A nanobody against a viral ACBP domain protein

The surface this nanobody covered in a viral ACBP domain protein was mostly helical, with exposed hydrophobic and aromatic side chains bordered by acidic ones. All structures here were computed, and every verdict on binding is a prediction from those models rather than a measurement.

Target: MSSHTDLEIQTTFQRWVDYVKSVIHVKNDDYVIERDVLLDIYANYKQATEGDAPTKAPPVWDPKGRIKHNAWANLRGKSTRQAMLDYIYVVSEAYADGTKALAT

Starting nanobody: QVQLVESGGGLVQAGGSLRLSCAASGRALILLWMGWFRQAQGKEREFVATIRQYRGKTYYTNSVKGRFTISRDDATNTVYLQMNSLKPEDTAIYYCAAGEVGGGGNYYSPSAVDYWGQGTQVTVSS

Here is the predicted structure of the unmutated complex.
């Protein structure tokens, strides 16, 4: 296991996090990105940055919060390294496919 | 530095099968998407197939759907293209392609490719 590879994973992860933040003000429902893909992006971000989801779910009057919590909780036990990789993969594929398909 | 080495090309009769392999070597291979392009004589290099690392989703150009299958072995950093029901119009040089997932871009475009293999000739006789 190479420390160079781990550094490249972290650097690439941060670059994609910054990219997503820069485009978050564009309405995500206006992109051709499926809801389950957006939840995977969110869940892997939380798993990578905060680890396993807390056991206490958000209150019932916050249904969007509960959906996001459940997506995160489904990743329980996933390592930080793997969560960074999965974030990189799903974000890079979603934004490349959703905005540039057939552009050439 | 990344190197891609193709193998498995050759001459085959129409209706036949070939299996192409591409072994990747170098640094940070886990951050590479991989796929296949092809170039027929006198034509531009065109996308054939790619396999995404997230959940292994596959994409194919329309003319090969149902006949070609791409797969990837992450333990060996090798991607395969199983080509069945080959037609004379599949005759081309087949190139393994790879790109850094952090580089962005459309996986279907040659401009998004960071690394090319040497190519392997596939010839399908009628």
């Amino acid at each position: 296991m190479s420390s160079h590879t781990d550094l490249e994973i972290q650097t690439t992860f941060q670059r994609w996090v910054d990219y997503v933040k820069s485009v978050i003000h564009v309405k995500n429902d206006d992109y051709v990105i499926e809801r389950d893909v957006l939840l995977d992006i969110y869940a892997n971000y939380k798993q990578a940055t905060e680890g396993d989801a807390p056991t206490k779910a958000p209150p019932v009057w916050d249904p969007k919060g509960r959906i996001k919590h459940n997506a995160w909780a489904n990743l329980r036990g996933k390592s930080t390294r793997q969560a960074m990789l999965d974030y990189i993969y799903v974000v890079s594929e979603a934004y490349a496919d959703g905005t540039k398909a057939l552009a050439t | 530095q990344v190197q891609l080495v193709e193998s498995g090309g050759g001459l085959v009769q129409a209706g036949g099968s070939l299996r192409l392999s591409c072994a990747a070597s170098g640094r940070a291979l886990i951050l590479l998407w991989m796929g296949w392009f092809r170039q027929a004589q006198g034509k531009e290099r065109e996308f054939v197939a790619t396999i995404r690392q997230y959940r292994g989703k596959t994409y194919y150009t329309n003319s090969v759907k149902g006949r070609f299958t791409i797969s990837r072995d992450d333990a060996t950093n090798t991607v395969y293209l199983q080509m069945n029901s080959l037609k004379p119009e599949d005759t081309a040089i087949y190139y393994c392609a790879a790109g850094e997932v952090g580089g962005g871009g459309n996986y279907y475009s040659p401009s998004a490719v960071d690394y090319w293999g040497q190519g392997t000739q596939v010839t399908v006789s009628s």

Residues are numbered sequentially along each chain, not by an antibody scheme. At the start, the binder's CDR1 loop met the target's His4, Glu8, Ile9, Leu85 and Tyr89. CDR2 lay over the target's Tyr89 and Val90 and the acids Asp40, Asp86, Glu93 and Asp97, while CDR3 reached its Arg15, Trp16, Ile88, Ser92 and Glu93. Each mutant was made from the best design so far, and all mutations were in the binder.

Mutant 1. When glycine 102 was changed to alanine, the complex was predicted to form more readily. This CDR3 position gave up a backbone hydrogen bond to the target's Arg15 and rested against Thr12. The binder's Gly105 gained a backbone bond to the target's Ala96, while Gln53 and Tyr54 lost theirs to the target's Glu93. The added methyl group may have filled space and steadied a glycine-rich loop. Ala102 was kept.

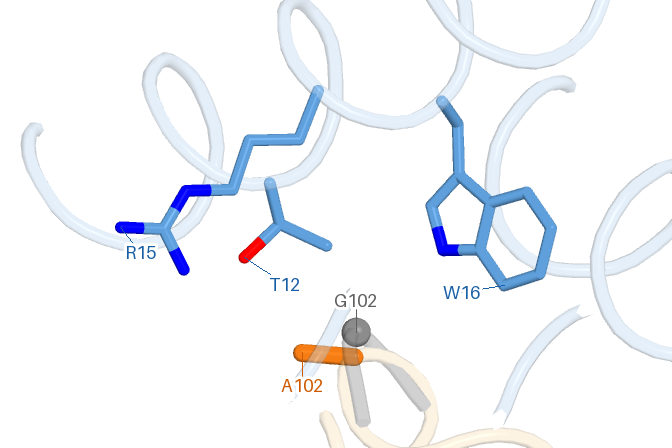
Glycine 102 to alanine, with the old residue gray, the new one orange and the target's Thr12, Arg15 and Trp16 blue. Throughout, dashed lines are the polar contacts of just the one model drawn; the discussion ignores those that don't recur across predictions.

Mutant 2. Relative to the best design so far, glutamine 53 to arginine, glycine 103 to proline and tyrosine 108 to isoleucine greatly weakened the predicted association. Gln53 in CDR2 had lain against the target's Tyr89, while in CDR3 Gly103 only grazed the target and Tyr108 had no lasting contact. The mutant could not be placed reliably, leaving no new contacts to identify a culprit.

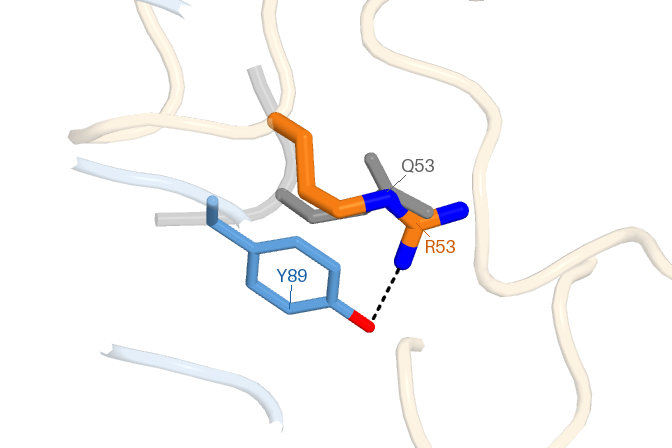
Glutamine 53 to arginine beside the target's Tyr89.

Mutant 3. Under glutamine 53 to tyrosine, glycine 103 to valine and glycine 104 to histidine, predicted binding was far worse, with no dependable docking. Both glycines had skimmed the target around Thr99 and Lys100. Larger residues may have crowded that approach, though the tyrosine introduced near the target's Tyr89 could also have been responsible.

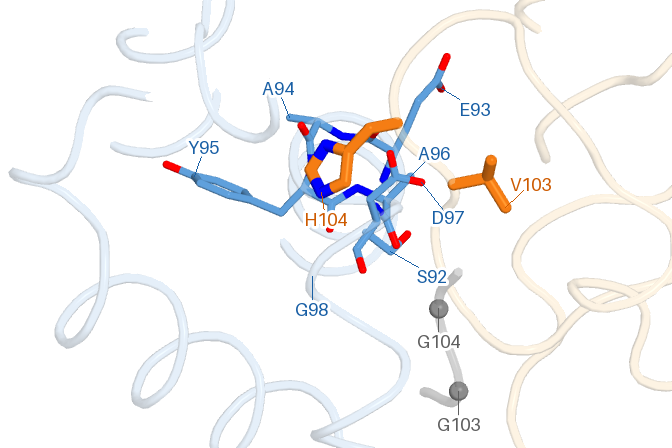
Glycine 104 to histidine and glycine 103 to valine, overlaid on the earlier pose near the target's Ser92 through Gly98.

Mutant 4. With arginine 55 changed to serine, the complex was expected to form far less readily. Arg55 in CDR2 had made a salt bridge with the target's Asp40, and the mutant found no convincing position. Serine is short and uncharged, so this single mutation suggested that reaching the acid with a positive charge mattered greatly.

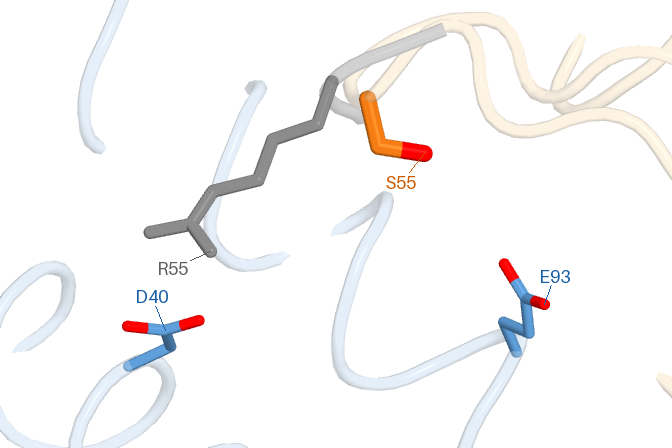
Arginine 55 to serine, overlaid on the earlier pose with the target's Asp40 and Glu93.

Mutant 5. Compared with the best design so far, tyrosine 108 to isoleucine sharply weakened the modelled association and left the placement uncertain. Tyr108 had made no persistent contact with the target, so the contacts did not explain the loss. In this background, one of mutant 2's mutations was damaging by itself.

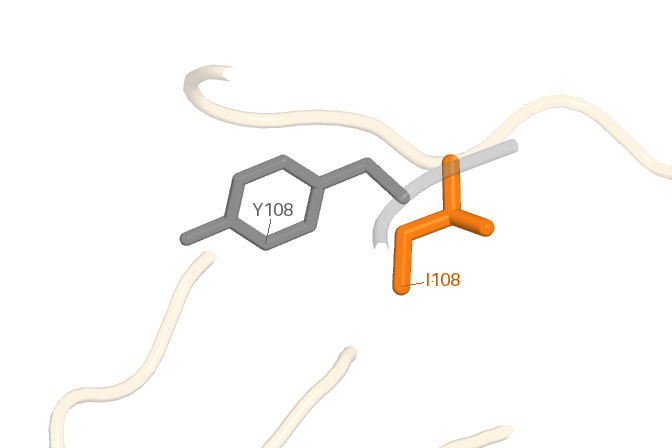
Tyrosine 108 to isoleucine, with no target residue close enough to draw.

Mutant 6. Under glutamine 53 to tryptophan, alanine 102 to leucine and glycine 105 to alanine, computed binding was much worse. Gln53 had touched the target's Tyr89 and Ala102 its Thr12, while Gly105 had made backbone bonds to its Ala96 and Thr99. Every replacement added bulk at a contact, so crowding was plausible, but no trustworthy complex emerged to show it.

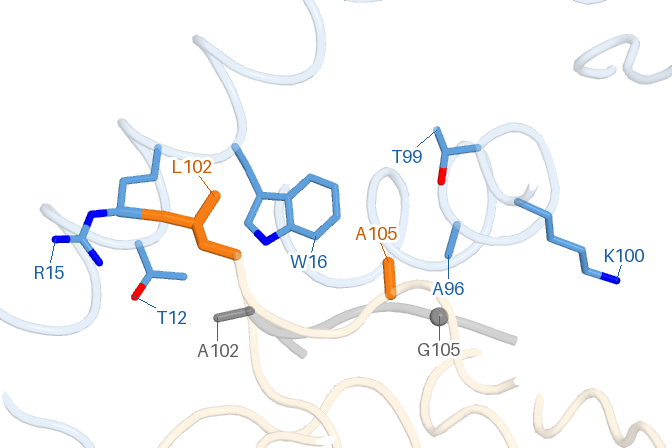
Alanine 102 to leucine and glycine 105 to alanine near the target's Thr12, Trp16, Ala96 and Thr99.

Mutant 7. When the binder underwent arginine 27 to proline, tyrosine 54 to alanine and tyrosine 107 to asparagine, the complex was predicted to form far less readily, and its arrangement was unresolved. Arg27 had paired with the target's Glu8, and Tyr107 had hydrogen-bonded to its Ser92. Tyr54 had bonded to the target's Asp40 while lying against Asp86, Tyr89 and Val90. Alanine could replace neither that hydroxyl nor that ring, although the three effects were inseparable.

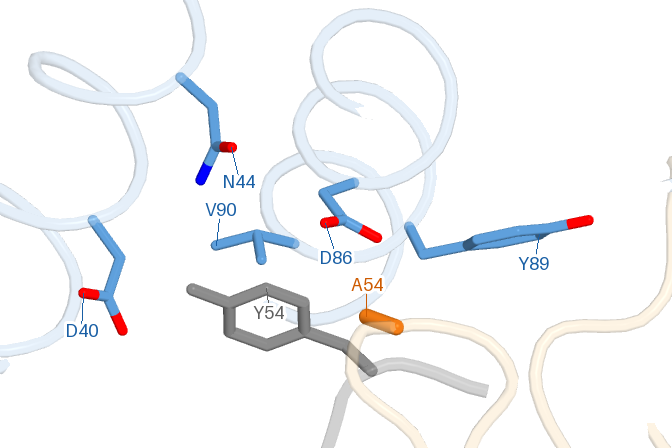
Tyrosine 54 to alanine among the target's Asp40, Asp86, Tyr89 and Val90.

Mutant 8. Against the best design so far, arginine 52 to lysine, valine 101 to threonine and asparagine 106 to aspartate greatly weakened the predicted association, and no reliable complex resulted. Arg52 had formed a salt bridge with the target's Glu93. Threonine brought a hydroxyl where valine had touched the target's Ile88, and aspartate brought negative charge near its Asp97. Either could have been costly.

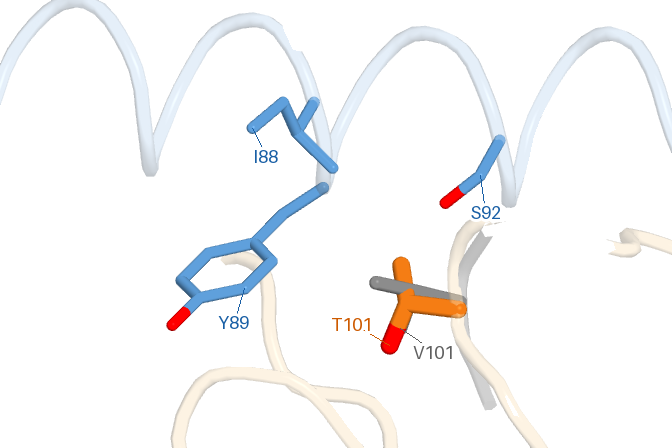
Valine 101 to threonine near the target's Ile88, Tyr89 and Ser92.

Mutant 9. Under isoleucine 30 to threonine, arginine 55 to proline and glycine 105 to lysine, predicted binding was far worse, with no settled docking. Ile30 in CDR1 had rested on the target's Leu85, and Gly105 had bonded to its Ala96 and Thr99. Given mutant 4, losing the salt bridge from Arg55 to the target's Asp40 may have been sufficient.

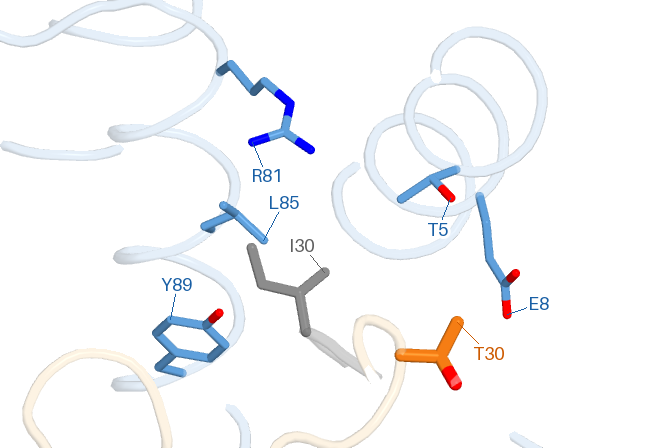
Isoleucine 30 to threonine, overlaid on the earlier pose near the target's Thr5, Leu85 and Tyr89.

Mutant 10. With valine 101 changed to isoleucine, the complex was expected to form less readily. The new residue touched the target's Tyr89 but lost valine's contact with Ile88 and backbone bond to Trp16. The binder's Arg27 also left the target's His4, and Gly105 lost its bond to the target's Ala96. Extra bulk on a side chain branched next to the backbone may have displaced the loop.

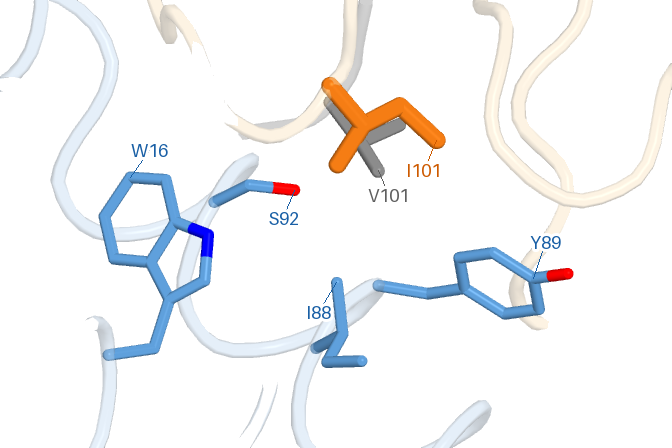
Valine 101 to isoleucine among the target's Trp16, Ile88, Tyr89 and Ser92.

Mutant 11. Relative to the best design so far, arginine 52 to lysine, glutamine 53 to arginine and valine 101 to leucine strengthened the predicted association. Leu101 kept the backbone bond to the target's Trp16 and touched both Ile88 and Tyr89, perhaps because leucine branches farther out than isoleucine. Lys52 stayed against the target's Glu93 without the salt bridge. Arg53 remained on the target's Tyr89 and, like Tyr54, gained a backbone bond to its Glu93, while Gly105 lost the bond to its Ala96. Credit could not be divided, and all three mutations were kept.

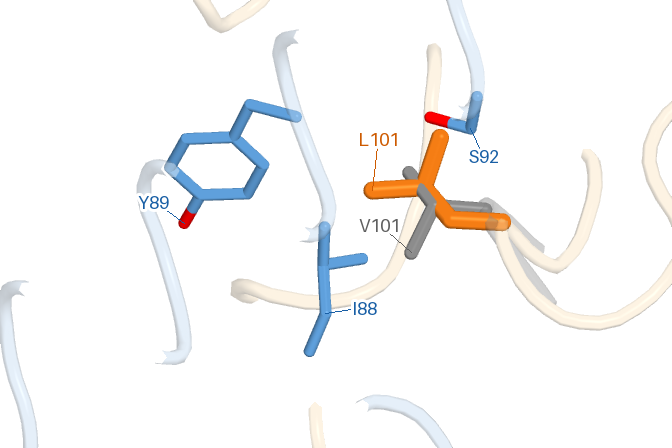
Valine 101 to leucine beside the target's Ile88, Tyr89 and Ser92.

Mutant 12. Under glycine 103 to proline, tyrosine 107 to serine and tyrosine 108 to isoleucine, modelled binding was better, and the nanobody shifted on the target. Positions 103 and 108 had been nearly idle, but Pro103 now nestled against the target's Arg15, Trp16 and Tyr19, and Ile108 against its Gly98 and Leu102. Position 107 left the target's Ala96 and merely brushed Thr99.

In CDR2, Arg55 added a salt bridge to the target's Asp36, and Tyr54 exchanged the target's Asp86 for Val37 and Glu93, though the backbone bonds to Glu93 disappeared. Arg53, Pro103 and Ile108 had fared badly together in mutant 2, so their value apparently depended on neighboring residues, possibly the smaller Ser107. All three new mutations were carried forward.

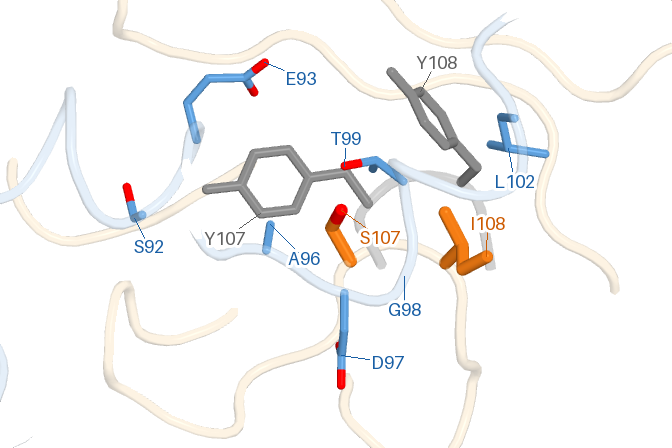
Tyrosine 108 to isoleucine and tyrosine 107 to serine near the target's Ala96, Gly98, Thr99 and Leu102.

Mutant 13. When the binder underwent leucine 31 to isoleucine, arginine 55 to glutamate and lysine 57 to arginine, the complex was predicted to form far less readily. Position 31 lost its hold on the target's Glu8 and Ile9, while Arg57 preserved lysine's salt bridge to its Glu93. Glu55 replaced the bridges to the target's Asp36 and Asp40 with negative charge near Asp40 and Glu93, a likely source of repulsion.

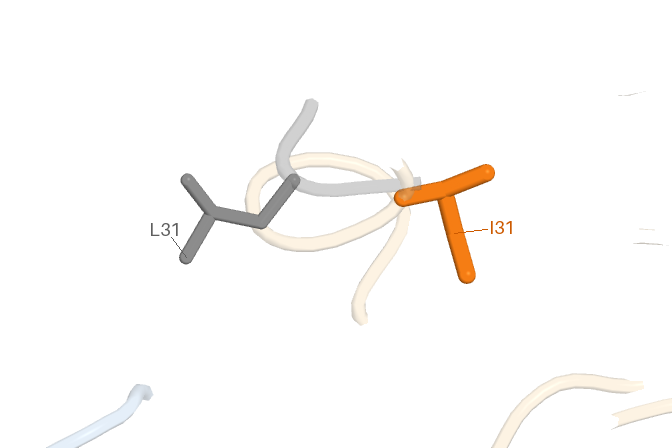
Leucine 31 to isoleucine, with the old binder overlaid on the new pose and no target residue close enough to draw.

Mutant 14. Compared with the best design so far, leucine 31 to isoleucine, lysine 52 to arginine and tyrosine 59 to lysine severely weakened the computed association, leaving no credible placement. Leu31 had touched the target's Glu8 and Ile9, and Lys52 its Thr99. Tyr59 had hydrogen-bonded to the target's Glu93 while covering Thr99 and Leu102, a broad contact that lysine might not reproduce. Ile31, shared with mutant 13, was another suspect.

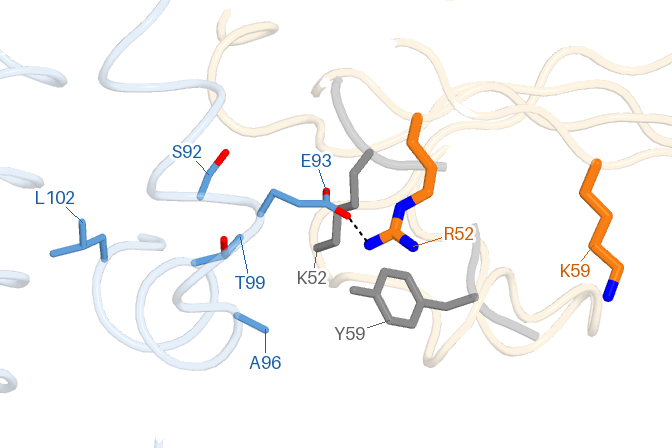
Lysine 52 to arginine and tyrosine 59 to lysine near the target's Glu93, Thr99 and Leu102.

Mutant 15. Under isoleucine 30 to threonine, predicted binding was essentially unaffected. Threonine kept the contact with the target's Leu85 and the backbone bond to Tyr89, and the binder's Leu31 additionally touched the target's Thr12. A smaller, more polar branched residue seemed adequate here, but with no gain, Ile30 stayed.

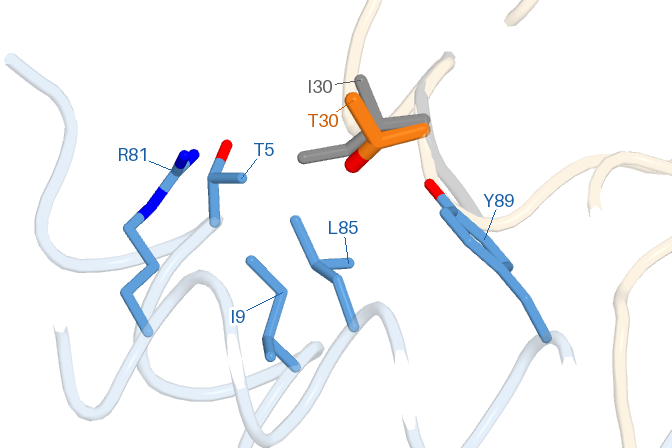
Isoleucine 30 to threonine near the target's Thr5, Ile9, Leu85 and Tyr89.

Mutant 16. With arginine 55 changed to histidine, leucine 101 to valine and isoleucine 108 to tryptophan, the complex was expected to form much less readily. His55, shorter and mostly neutral, no longer engaged the target's Asp36 or Asp40. Val101 lost the target's Tyr89, Trp108 lost its Leu102, and Tyr54 slipped from its Val37 and Glu93 back to Asp86. Each mutated position gave something up, so all may have contributed.

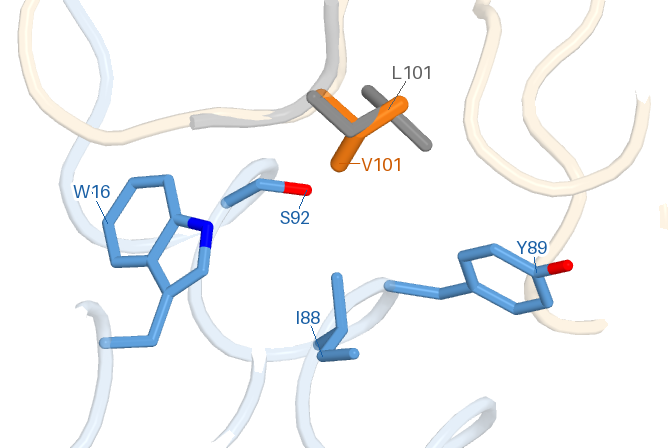
Leucine 101 to valine among the target's Trp16, Ile88, Tyr89 and Ser92.

Mutant 17. Relative to the best design so far, arginine 27 to glutamine, lysine 57 to glutamate and serine 107 to glutamine weakened the predicted association. Gln27 still hydrogen-bonded to the target's His4, though with less surface contact, and Gln107 gained a backbone bond to its Asp97. However, Glu57 faced the target's Glu93 with like charge in place of a salt bridge, plausibly the main cost, and Tyr54 lost the target's Val37 and Glu93.

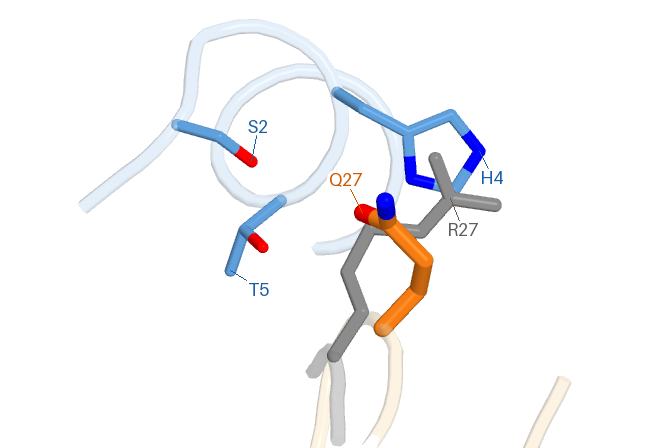
Arginine 27 to glutamine near the target's Ser2, His4 and Thr5.

Mutant 18. Under arginine 53 to glutamine, leucine 101 to threonine and serine 107 to tyrosine, modelled binding was far worse, and the nanobody could not be positioned with confidence. Arg53 had rested on the target's Tyr89, and Leu101 on its Ile88 and Tyr89. Threonine may have been too small and polar there, or the restored Tyr107, where serine had only brushed the target's Thr99, may not have suited the shifted arrangement.

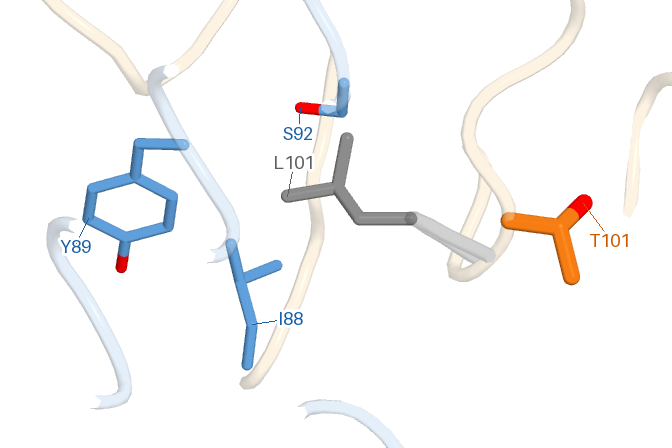
Leucine 101 to threonine, overlaid on the earlier pose with the target's Ile88, Tyr89 and Ser92.

The overall best was mutant 12, predicted to bind far better than the starting nanobody, with a confidently modelled interface. It had accumulated Lys52, Arg53, Leu101, Ala102, Pro103, Ser107 and Ile108.

Final nanobody: QVQLVESGGGLVQAGGSLRLSCAASGRALILLWMGWFRQAQGKEREFVATIKRYRGKTYYTNSVKGRFTISRDDATNTVYLQMNSLKPEDTAIYYCAAGELAPGGNSISPSAVDYWGQGTQVTVSS

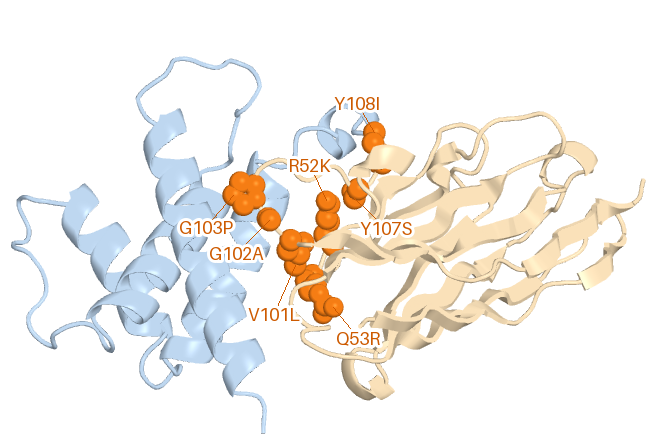
The final complex, with the target pale blue, the binder pale orange and side chains that differ from the start as orange spheres.

The predictions favored a long, positive side chain at binder position 55, facing the target's Asp36 and Asp40; every mutant lacking that arginine fared far worse. They also favored lysine at 57 and tyrosine at 59 against the target's Glu93, and tyrosine at 54, offering a hydroxyl to its Asp40 and a ring to its Val37, Tyr89 and Val90. Those three positions were only ever changed alongside others.

Elsewhere, the predictions favored nonpolar side chains of the right shape: Leu101 on the target's Ile88 and Tyr89, Pro103 against its Trp16 and Tyr19, Ile108 on its Leu102, and Leu31 by its Ile9. Alanine was preferred to glycine at 102, and position 30 accepted isoleucine or threonine. The models argued against acids at 55 or 57, isoleucine at 101 and, less certainly, threonine at 101 or added bulk at 102 through 105 other than Ala102 and Pro103. They favored Pro103 and Ile108 only in company with Lys52, Arg53, Leu101 and Ser107, so neither should be assumed to help alone.